# Shaping an antibody Fv against a bacterial ASCH domain protein

The target is a bacterial ASCH domain-containing protein: MPVFNFLKQFADKVERGEKRQTIRAKRRDGRNSRVGDKLYLYTGMRTKSCRKLGAVICTSVQQITIDRHGINIDGVWLLRQEEVQLAIADGFEGIYEMKCFFNKEHGLPFEGLLYKW

The starting Fv, numbered sequentially along each chain: VH: EVQLLESGGGLVQPGGSLRLSCAASGFTSDNSLLSWVRQAPGKGLEWVSSILVALDLIYYADSVKGRFTISRDNSKNTLYLQMNSLRAEDTAVYYCARFNLLPDSPSGPRYVWGQGTTVTVSS VL: QAVLTQPASLSASPGASASLTCTLRSGINVAGYIIYWYQQKPGSPPQYLLRYHSESDKQQGSGVPSRFSGSKDASANAGILLISGLQSEDEADYYCMILYGDDQVFGGGTKLTVL

In silico complex, binder last:
């Protein structure tokens, strides 16, 4: 049921279990995945290169806001070191790439959900 | 090929000012982290300042806060460092560096350094 | 206490291997950081060599020989640059760097001598 598609730059890390989280916008229908749900992980969806990266059990769902100056998880602003750790765990070089990526893809501030497995 | 060329270095007395420039050939990109890194004679590398182009976010090392100002002119593909209240410990070769945060090619240069420009602060 | 510590110098023979360490300060776990490595020869700007996070998350710089590789030693809390098959042109200063908060933090550098 919950299917997450990953860009090529993240796909190998997800498949190898190095990237065990994803940050997504909330669904319009409110049917977001929850702790305990099985998550189906893919790359190249709606293309001929579509492939399954894995299936995992969701262990955490947190609210996240990414803005120009900080990252908030469940109402708590991260320390700068924690922001770097989050960005690297999500498959980025650091906070600079992460902020640029989310700004380009969604605009900042971005509000969504942080899923872990 | 992206190239970076620094200029504006020279000899200046303590308390003086200089403005460094870094011209980039063949690029403009919102996906860049532009930085100044310096190296005192016989010493290691020390980060000075960065600007995250897409968000216009500016960062400074504690050693230069309040004295140095980083800026850019996108129309000229040029990064600047305005250095005021210069001290002897600011004597260094100043390098301009660009990190391409979202490179177009996996094999392309992700990190590019200029040749450096020398600043000497001495009476 | 410095965020990154590198030995000031290291000597090794041509054809041997050199293992250059970049130790993180107590309280900063190497497992959570990408370690960047730069080479600098006298009179030249630094050049990017490689970055290492894990075996599935690493990058060799363009044109950098495969005899340069990165790793981590968790028990020493350190990033490692391994240079195998040492050649005379490998004689240089080597810097590690991490992104630490808003800062780019460099180690003090290691002068590698090939004798």
């Amino acid at each position: 049921m919950p299917v997450f598609n990953f860009l090529k730059q993240f796909a190998d890390k997800v498949e190898r279990g190095e990237k065990r989280q994803t940050i997504r916008a909330k669904r319009r229908d409110g049917r977001n995945s929850r702790v305990g749900d099985k998550l189906y992980l893919y790359t190249g969806m709606r293309t001929k290169s579509c492939r399954k990266l894995g299936a995992v059990i969701c262990t955490s769902v947190q609210q996240i806001t990414i803005d120009r100056h900080g990252i908030n998880i469940d109402g708590v602003w991260l320390l700068r070191q924690e922001e770097v750790q989050l960005a690297i765990a999500d498959g980025f070089e650091g906070i600079y790439e992460m902020k640029c990526f989310f700004n380009k893809e969604h605009g900042l501030p971005f509000e969504g959900l942080l899923y872990k497995w | 090929e992206v190239q970076l060329l620094e200029s504006g270095g020279g000899l200046v007395q303590p308390g003086g000012s200089l403005r460094l420039s870094c011209a980039a050939s063949g690029f403009t990109s919102d996906n860049s982290l532009l930085s100044w890194v310096r190296q005192a004679p016989g010493k290691g590398l020390e980060w000075v300042s960065s600007i995250l182009v897409a968000l216009d976010l500016i960062y400074y090392a504690d050693s230069v806060k309040g004295r140095f100002t980083i800026s850019r002119d996108n129309s000229k593909n040029t990064l600047y460092l305005q250095m005021n209240s210069l001290r002897a410990e600011d004597t260094a070769v100043y390098y301009c560096a660009r990190f391409n945060l979202l490179p177009d090619s996996p094999s392309g240069p992700r990190y590019v350094w200029g040749q450096g420009t020398t600043v000497t602060v001495s009476s | 206490q410095a965020v990154l510590t590198q030995p000031a110098s290291l000597s090794a023979s041509p054809g041997a291997s050199a293992s250059l360490t970049c130790t993180l300060r107590s309280g900063i776990n190497v497992a959570g950081y990408i370690i960047y490595w730069y080479q600098q020869k006298p009179g030249s700007p630094p050049q990017y060599l490689l970055r290492y996070h894990s075996e599935s998350d690493k990058q060799q710089g363009s044109g950098v020989p495969s005899r340069f590789s990165g790793s981590k030693d968790a028990s020493a809390n350190a990033g490692i640059l391994l240079i195998s098959g040492l050649q005379s042109e490998d004689e240089a200063d080597y810097y590690c760097m991490i992104l630490y908060g808003d800062d780019q933090v460099f180690g003090g550098g290691t002068k590698l001598t090939v004798l």

All structures and outcomes here come from computer prediction, not from an assay.

## Around target Ile88 and Tyr96

The first mutant is heavy Asn31→Asp + light His53→Ala. Heavy Asn31, in CDR-H1, has no stable target contact, while light His53, in CDR-L2, rests against target Ile88. Following these swaps, the target is predicted to be bound far worse than by the starting design, which stays. No reliable bound arrangement emerges. Alanine may leave target Ile88 uncovered, but neither swap is tested alone.

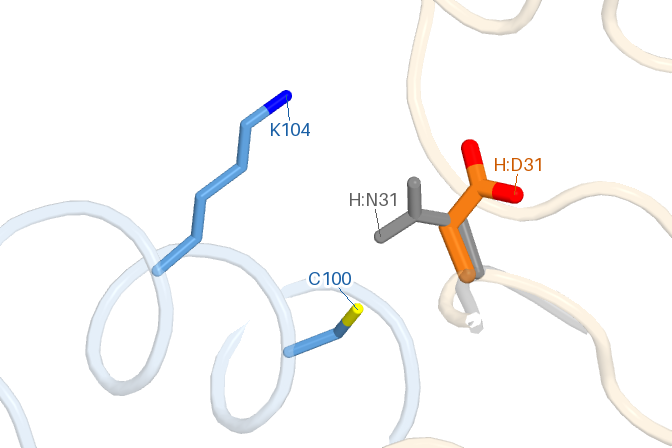
Heavy Asn31→Asp near target Cys100 and Lys104, with the old side chain gray, the new one orange and target residues blue. In every panel, a dashed line is a polar contact in that particular model; some don't hold up in repeat predictions, and the text doesn't count them.

Let's talk about heavy Tyr111→Thr + light Ile34→Arg. Heavy Tyr111, in CDR-H3, has no lasting target partner, and light Ile34, in CDR-L1, lies against target Ile88 and Glu93. The pair badly hurts predicted binding and is dropped. The resulting pose is uncertain. Arginine could in principle pair with the glutamate, but its charge may sit poorly beside the target's isoleucine.

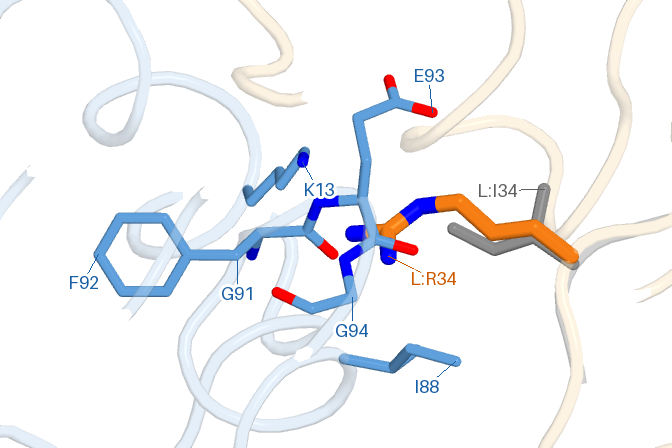
Light Ile34→Arg, laid onto the earlier design's pose, near target Lys13, Ile88, Phe92 and Glu93.

Next is heavy Leu101→Tyr + light Tyr100→Asn. The CDR-H3 leucine touches target Tyr96, and the CDR-L3 tyrosine leans on target Gln81 and hydrogen-bonds to it. In summary, this is a neutral change in predicted binding, so the starting design remains. Heavy Tyr101 reaches target Glu97 as well as Tyr96, while light Asn100 only grazes target Val84. A gain may offset a loss, or both positions may be tolerant.

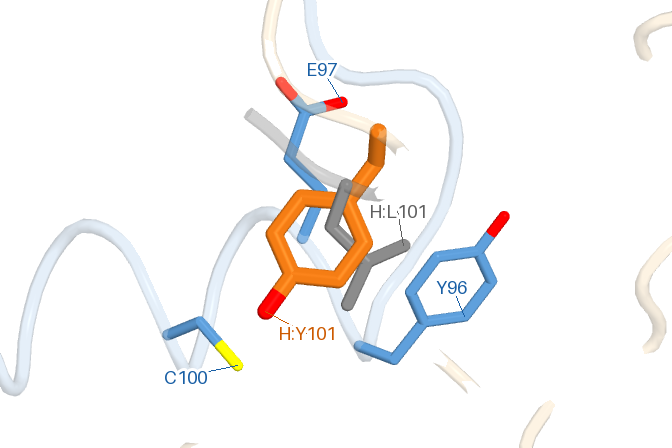
Heavy Leu101→Tyr beside target Tyr96, Glu97 and Cys100.

## CDR-H2 and the surroundings of target Glu93

Consider heavy Leu57→Met + heavy Tyr111→His + light His53→Tyr + light Tyr100→His. Heavy Leu57, in CDR-H2, lies against target Arg68, and heavy Tyr111 has no stable contact. Light His53 and Tyr100 meet target Ile88 and Gln81, respectively. In this mutant, predicted recognition is far poorer than in the starting design, which we keep. Without a dependable pose, contacts cannot explain why.

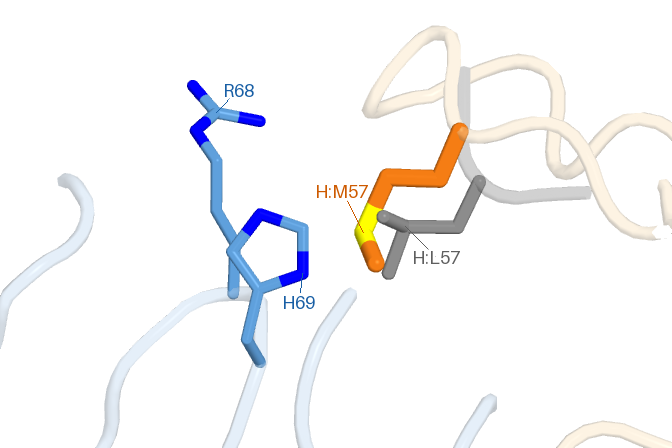
Heavy Leu57→Met beside target Arg68 and His69.

Another mutant combines heavy Leu52→Trp + heavy Leu55→Phe + light Tyr33→Arg + light Tyr36→Phe. In CDR-H2, heavy Leu52 touches target Tyr96 and Cys100. Heavy Leu55 nestles among target Lys99, Asn103 and Leu108, with a backbone hydrogen bond to target Arg68. Light Tyr33 covers target Val84 and Gln85, and light Tyr36 hydrogen-bonds to target Glu93.

With these swaps, the binder is expected to hold the target far less firmly, and none is kept. The model finds no convincing placement. Larger rings may crowd the leucine sites, and light Phe36 lacks the hydroxyl needed for the hydrogen bond.

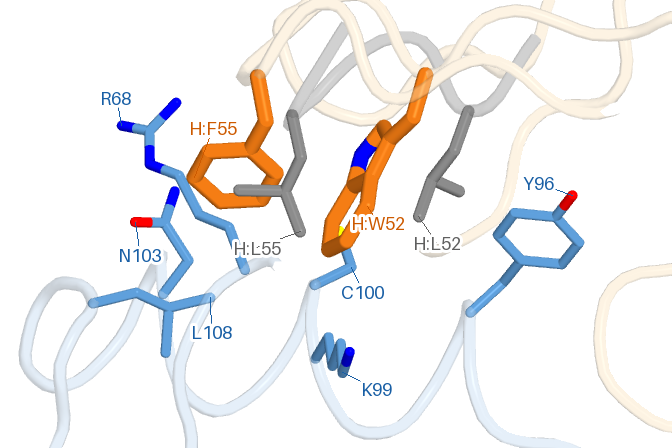
Heavy Leu55→Phe + heavy Leu52→Trp among target Arg68, Tyr96, Lys99, Cys100, Asn103 and Leu108.

Now take heavy Phe99→Tyr + light Ser54→Thr. The CDR-H3 phenylalanine has no lasting contact, and the CDR-L2 serine hydrogen-bonds to target Glu18. For the binder carrying both swaps, modelled association is favored over the starting design, making it the best design so far.

Heavy Tyr99 rests on target Glu93 and hydrogen-bonds to it, while light Thr54 keeps the bond to target Glu18 and adds packing. Heavy Leu102 gains a contact with target Cys100 as heavy Leu52 loses one. Either small addition, a hydroxyl facing a carboxylate or a methyl filling space, could explain the gain.

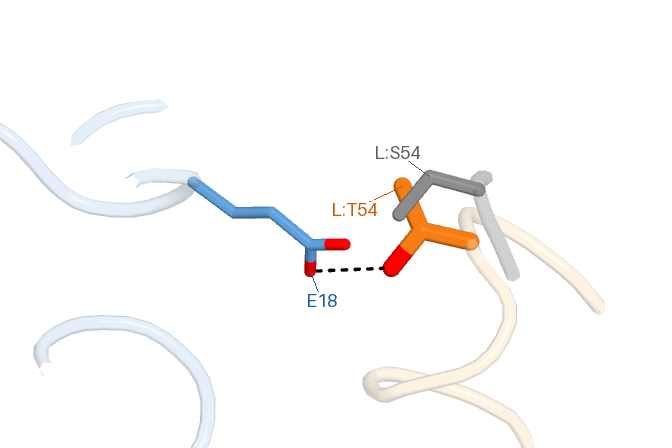
Light Ser54→Thr beside target Glu18.

On that background comes heavy Leu33→Tyr + heavy Ala54→Arg. The CDR-H1 leucine sits against target Tyr96, and the CDR-H2 alanine brushes target Cys100 and Asn103. Following these swaps, the target is predicted to be bound far worse than by the best design so far, so both are discarded. No trustworthy pose results. Both replacements are bulkier, which suggests crowding against the target helix.

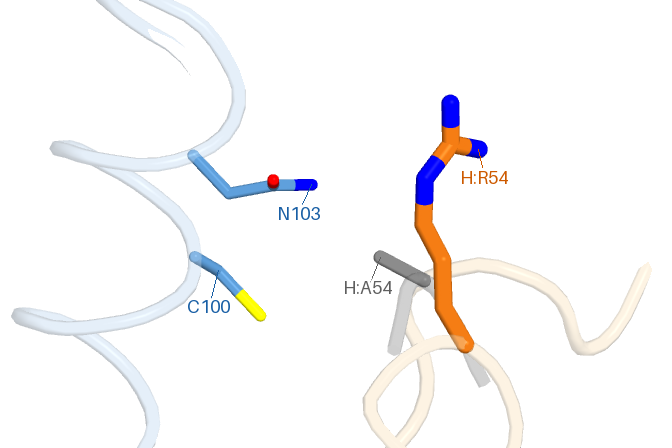
Heavy Ala54→Arg near target Cys100 and Asn103.

## Loops facing the target's arginines and lysines

Let's talk about light Gly32→Pro + light Gly101→Thr. The first glycine, in CDR-L1, makes a backbone hydrogen bond to target Gln85. The second, in CDR-L3, skims target Arg80, Gln81, Val84 and Ile95. The pair leaves predicted binding about the same and is not adopted.

Light Pro32 trades the hydrogen bond for packing, and light Thr101 leans on target Arg80. Meanwhile light Tyr33 loses target Gln85, and light Leu99 loses target Tyr96. The gains and losses may cancel.

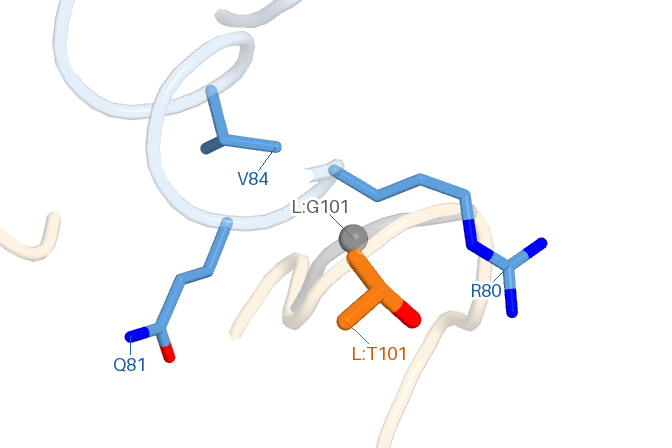
Light Gly101→Thr near target Arg80, Gln81 and Val84.

Heavy Leu57→Glu + light Asp57→Asn replaces the leucine lying against target Arg68 and a CDR-L2 aspartate salt-bridged to target Lys13. The predicted result is a setback, and the best design so far stands. Heavy Glu57 still touches target Arg68 and gains a salt bridge to target Lys99. Light Asn57 still touches target Lys13 but has no charge to pair with it. Salt bridges seem not to be interchangeable: the new one may not repay the lost one, or the cost of stripping water from glutamate.

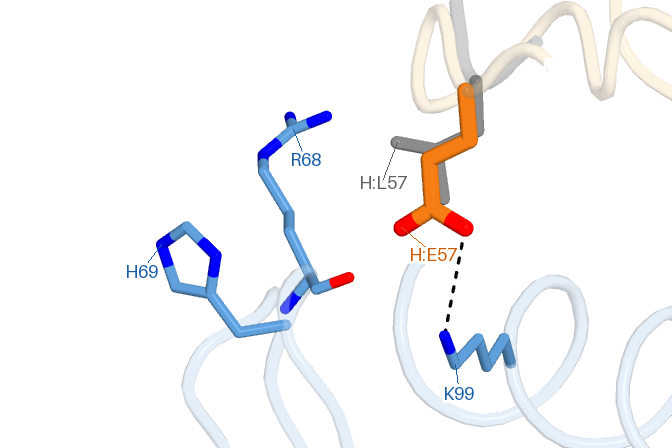
Heavy Leu57→Glu near target Arg68, His69 and Lys99.

Next comes heavy Leu55→Tyr + heavy Tyr59→Trp + heavy Arg110→Lys + light Tyr100→Thr. Heavy Leu55 sits among target Lys99, Asn103 and Leu108, and heavy Tyr59 touches target Tyr96. Heavy Arg110, in CDR-H3, salt-bridges target Glu93, while light Tyr100 meets target Gln81. In this mutant, computed recognition is far poorer than in the best design so far, and nothing carries forward. The pose is unreliable. Both mutants with a ring at heavy position 55 fare badly, hinting at limited room, though each has other swaps.

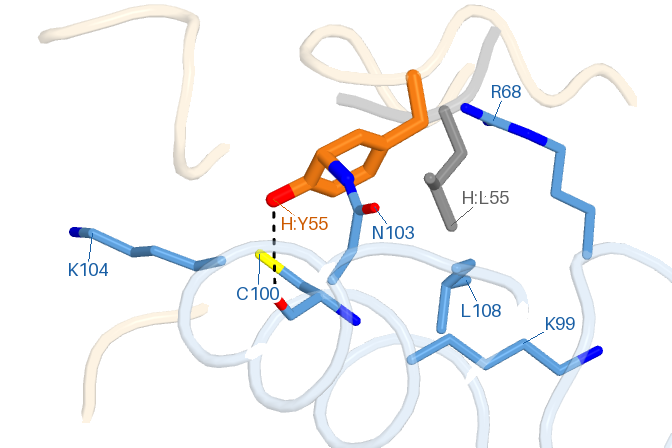
Heavy Leu55→Tyr among target Arg68, Lys99, Asn103 and Leu108.

Consider heavy Ile58→Thr + heavy Gly108→Asp + heavy Tyr111→Phe + light Asp102→Ile. The heavy residues, in CDR-H2 and CDR-H3, lack stable target contacts. Light Asp102, in CDR-L3, rests on target Arg80 in a salt bridge and makes a backbone hydrogen bond to target Tyr96. With these swaps, the binder is predicted to hold the target more firmly, and all four enter the best design so far.

Light Ile102 keeps the packing and backbone bond but gives up the salt bridge, and light Leu99 loses target Tyr96. The new heavy residues still have no stable partners. These contacts do not explain the gain, although they suggest that this salt bridge is dispensable.

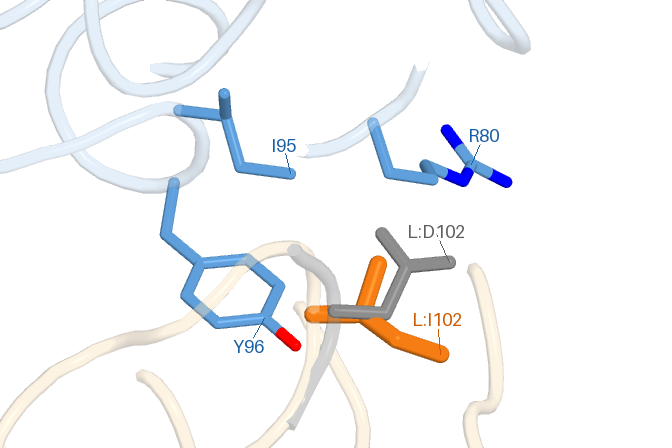
Light Asp102→Ile near target Arg80, Ile95 and Tyr96.

## From target Glu93 to Lys104

Take heavy Ala54→Val + heavy Leu102→Lys + heavy Arg110→His + light Tyr36→Arg. Heavy Ala54 brushes target Cys100 and Asn103, and heavy Leu102, in CDR-H3, covers target Cys100 and Phe101. Heavy Arg110 and light Tyr36 engage target Glu93 by a salt bridge and a hydrogen bond. For this binder, modelled association is disfavored relative to the best design so far, which stays.

Heavy Val54 settles on target Cys100, and light Ile34 gains contact with target Ile88. Light Arg36 salt-bridges target Glu93 and hydrogen-bonds to its backbone, but heavy His110 hardly reaches it. Heavy Lys102 lies near target Lys104, and heavy Leu101 loses target Cys100. Replacing hydrophobic cover with like-charge repulsion is a plausible cost.

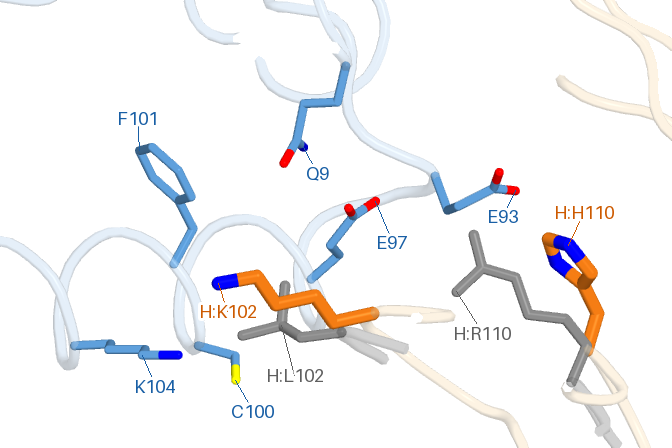
Heavy Leu102→Lys + heavy Arg110→His near target Glu93, Cys100, Phe101 and Lys104.

In heavy Asn31→Asp + heavy Asn100→Leu, the CDR-H1 asparagine being replaced grazes target Cys100 and Lys104, while the CDR-H3 one has no lasting contact. Following these swaps, the target is predicted to be bound better, and this becomes the best design so far.

Heavy Asp31 rests on target Cys100 and salt-bridges target Lys104, whereas heavy Leu100 has no stable partner. Packing also appears between heavy Tyr99 and target Glu93, and between light Ile34 and target Ile88. The charge pair is a plausible cause, though the leucine may help shape CDR-H3. The same aspartate appears in the first mutant, so suspicion there shifts toward light His53→Ala, although the backgrounds differ.

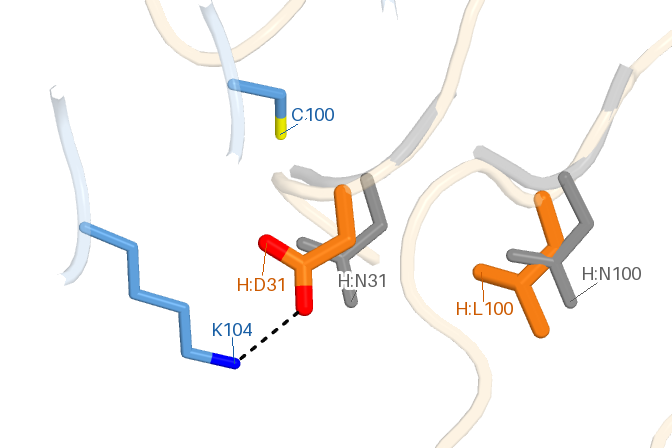
Heavy Asn31→Asp + heavy Asn100→Leu, with target Cys100 and Lys104.

Let's talk about heavy Leu57→Ile + heavy Tyr59→Glu + heavy Tyr99→Phe + light Gly101→Val. Heavy Leu57 touches target Arg68, heavy Tyr59 touches target Tyr96, and heavy Tyr99 hydrogen-bonds to target Glu93. Light Gly101 skims the area around target Arg80. The combination greatly hurts predicted binding and is dropped.

Heavy Ile57 adds target His69, heavy Glu59 leaves target Tyr96 to salt-bridge target Arg80, and light Val101 leans on that arginine. Heavy Phe99 scarcely meets target Glu93. Despite some new packing elsewhere, heavy Asp31 and Leu101 lose target Cys100, and light Ile34 loses target Ile88. Losing the two tyrosines' contacts may outweigh the additions.

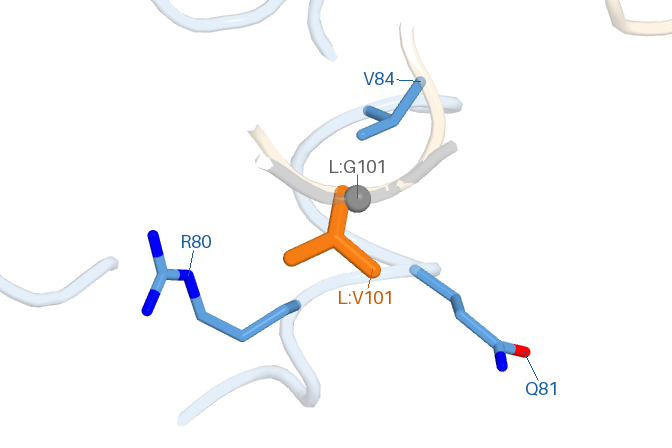
Light Gly101→Val near target Arg80, Gln81 and Val84.

## The whole interface

The best design overall carries heavy Asn31→Asp + Ile58→Thr + Phe99→Tyr + Asn100→Leu + Gly108→Asp + Tyr111→Phe, and light Ser54→Thr + Asp102→Ile. It has a confidently modelled interface and is predicted to bind far better than the starting design.

Its sequence: VH: EVQLLESGGGLVQPGGSLRLSCAASGFTSDDSLLSWVRQAPGKGLEWVSSILVALDLTYYADSVKGRFTISRDNSKNTLYLQMNSLRAEDTAVYYCARYLLLPDSPSDPRFVWGQGTTVTVSS VL: QAVLTQPASLSASPGASASLTCTLRSGINVAGYIIYWYQQKPGSPPQYLLRYHTESDKQQGSGVPSRFSGSKDASANAGILLISGLQSEDEADYYCMILYGIDQVFGGGTKLTVL

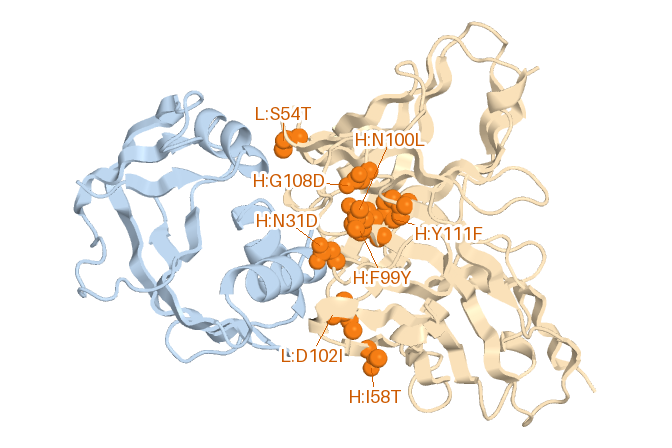
The final complex, with the target pale blue, the binder pale orange and side chains that differ from the start as orange spheres.

Because swaps always come in groups, preferences at single positions remain inferences. The predictions favor surrounding target Glu93 with hydroxyls from heavy Tyr99 and light Tyr36, and positive charges from heavy Arg110 and light framework Arg51. They favor aspartates at heavy 31 and light 57, facing target Lys104 and Lys13, and a small hydroxyl side chain at light 54 for target Glu18.

For packing, they favor heavy Leu33, Leu52, Tyr59 and Leu101 around target Tyr96, with tyrosine apparently tolerated at heavy 101. Heavy Leu55 suits the site by target Leu108, heavy Leu102 covers target Cys100 and Phe101, and light Ile34 and His53 cover target Ile88. The predictions argue against extra bulk at heavy 33, 52, 54 and 55, positive charge at heavy 102 or light 34, and sacrificing established contacts for a new salt bridge.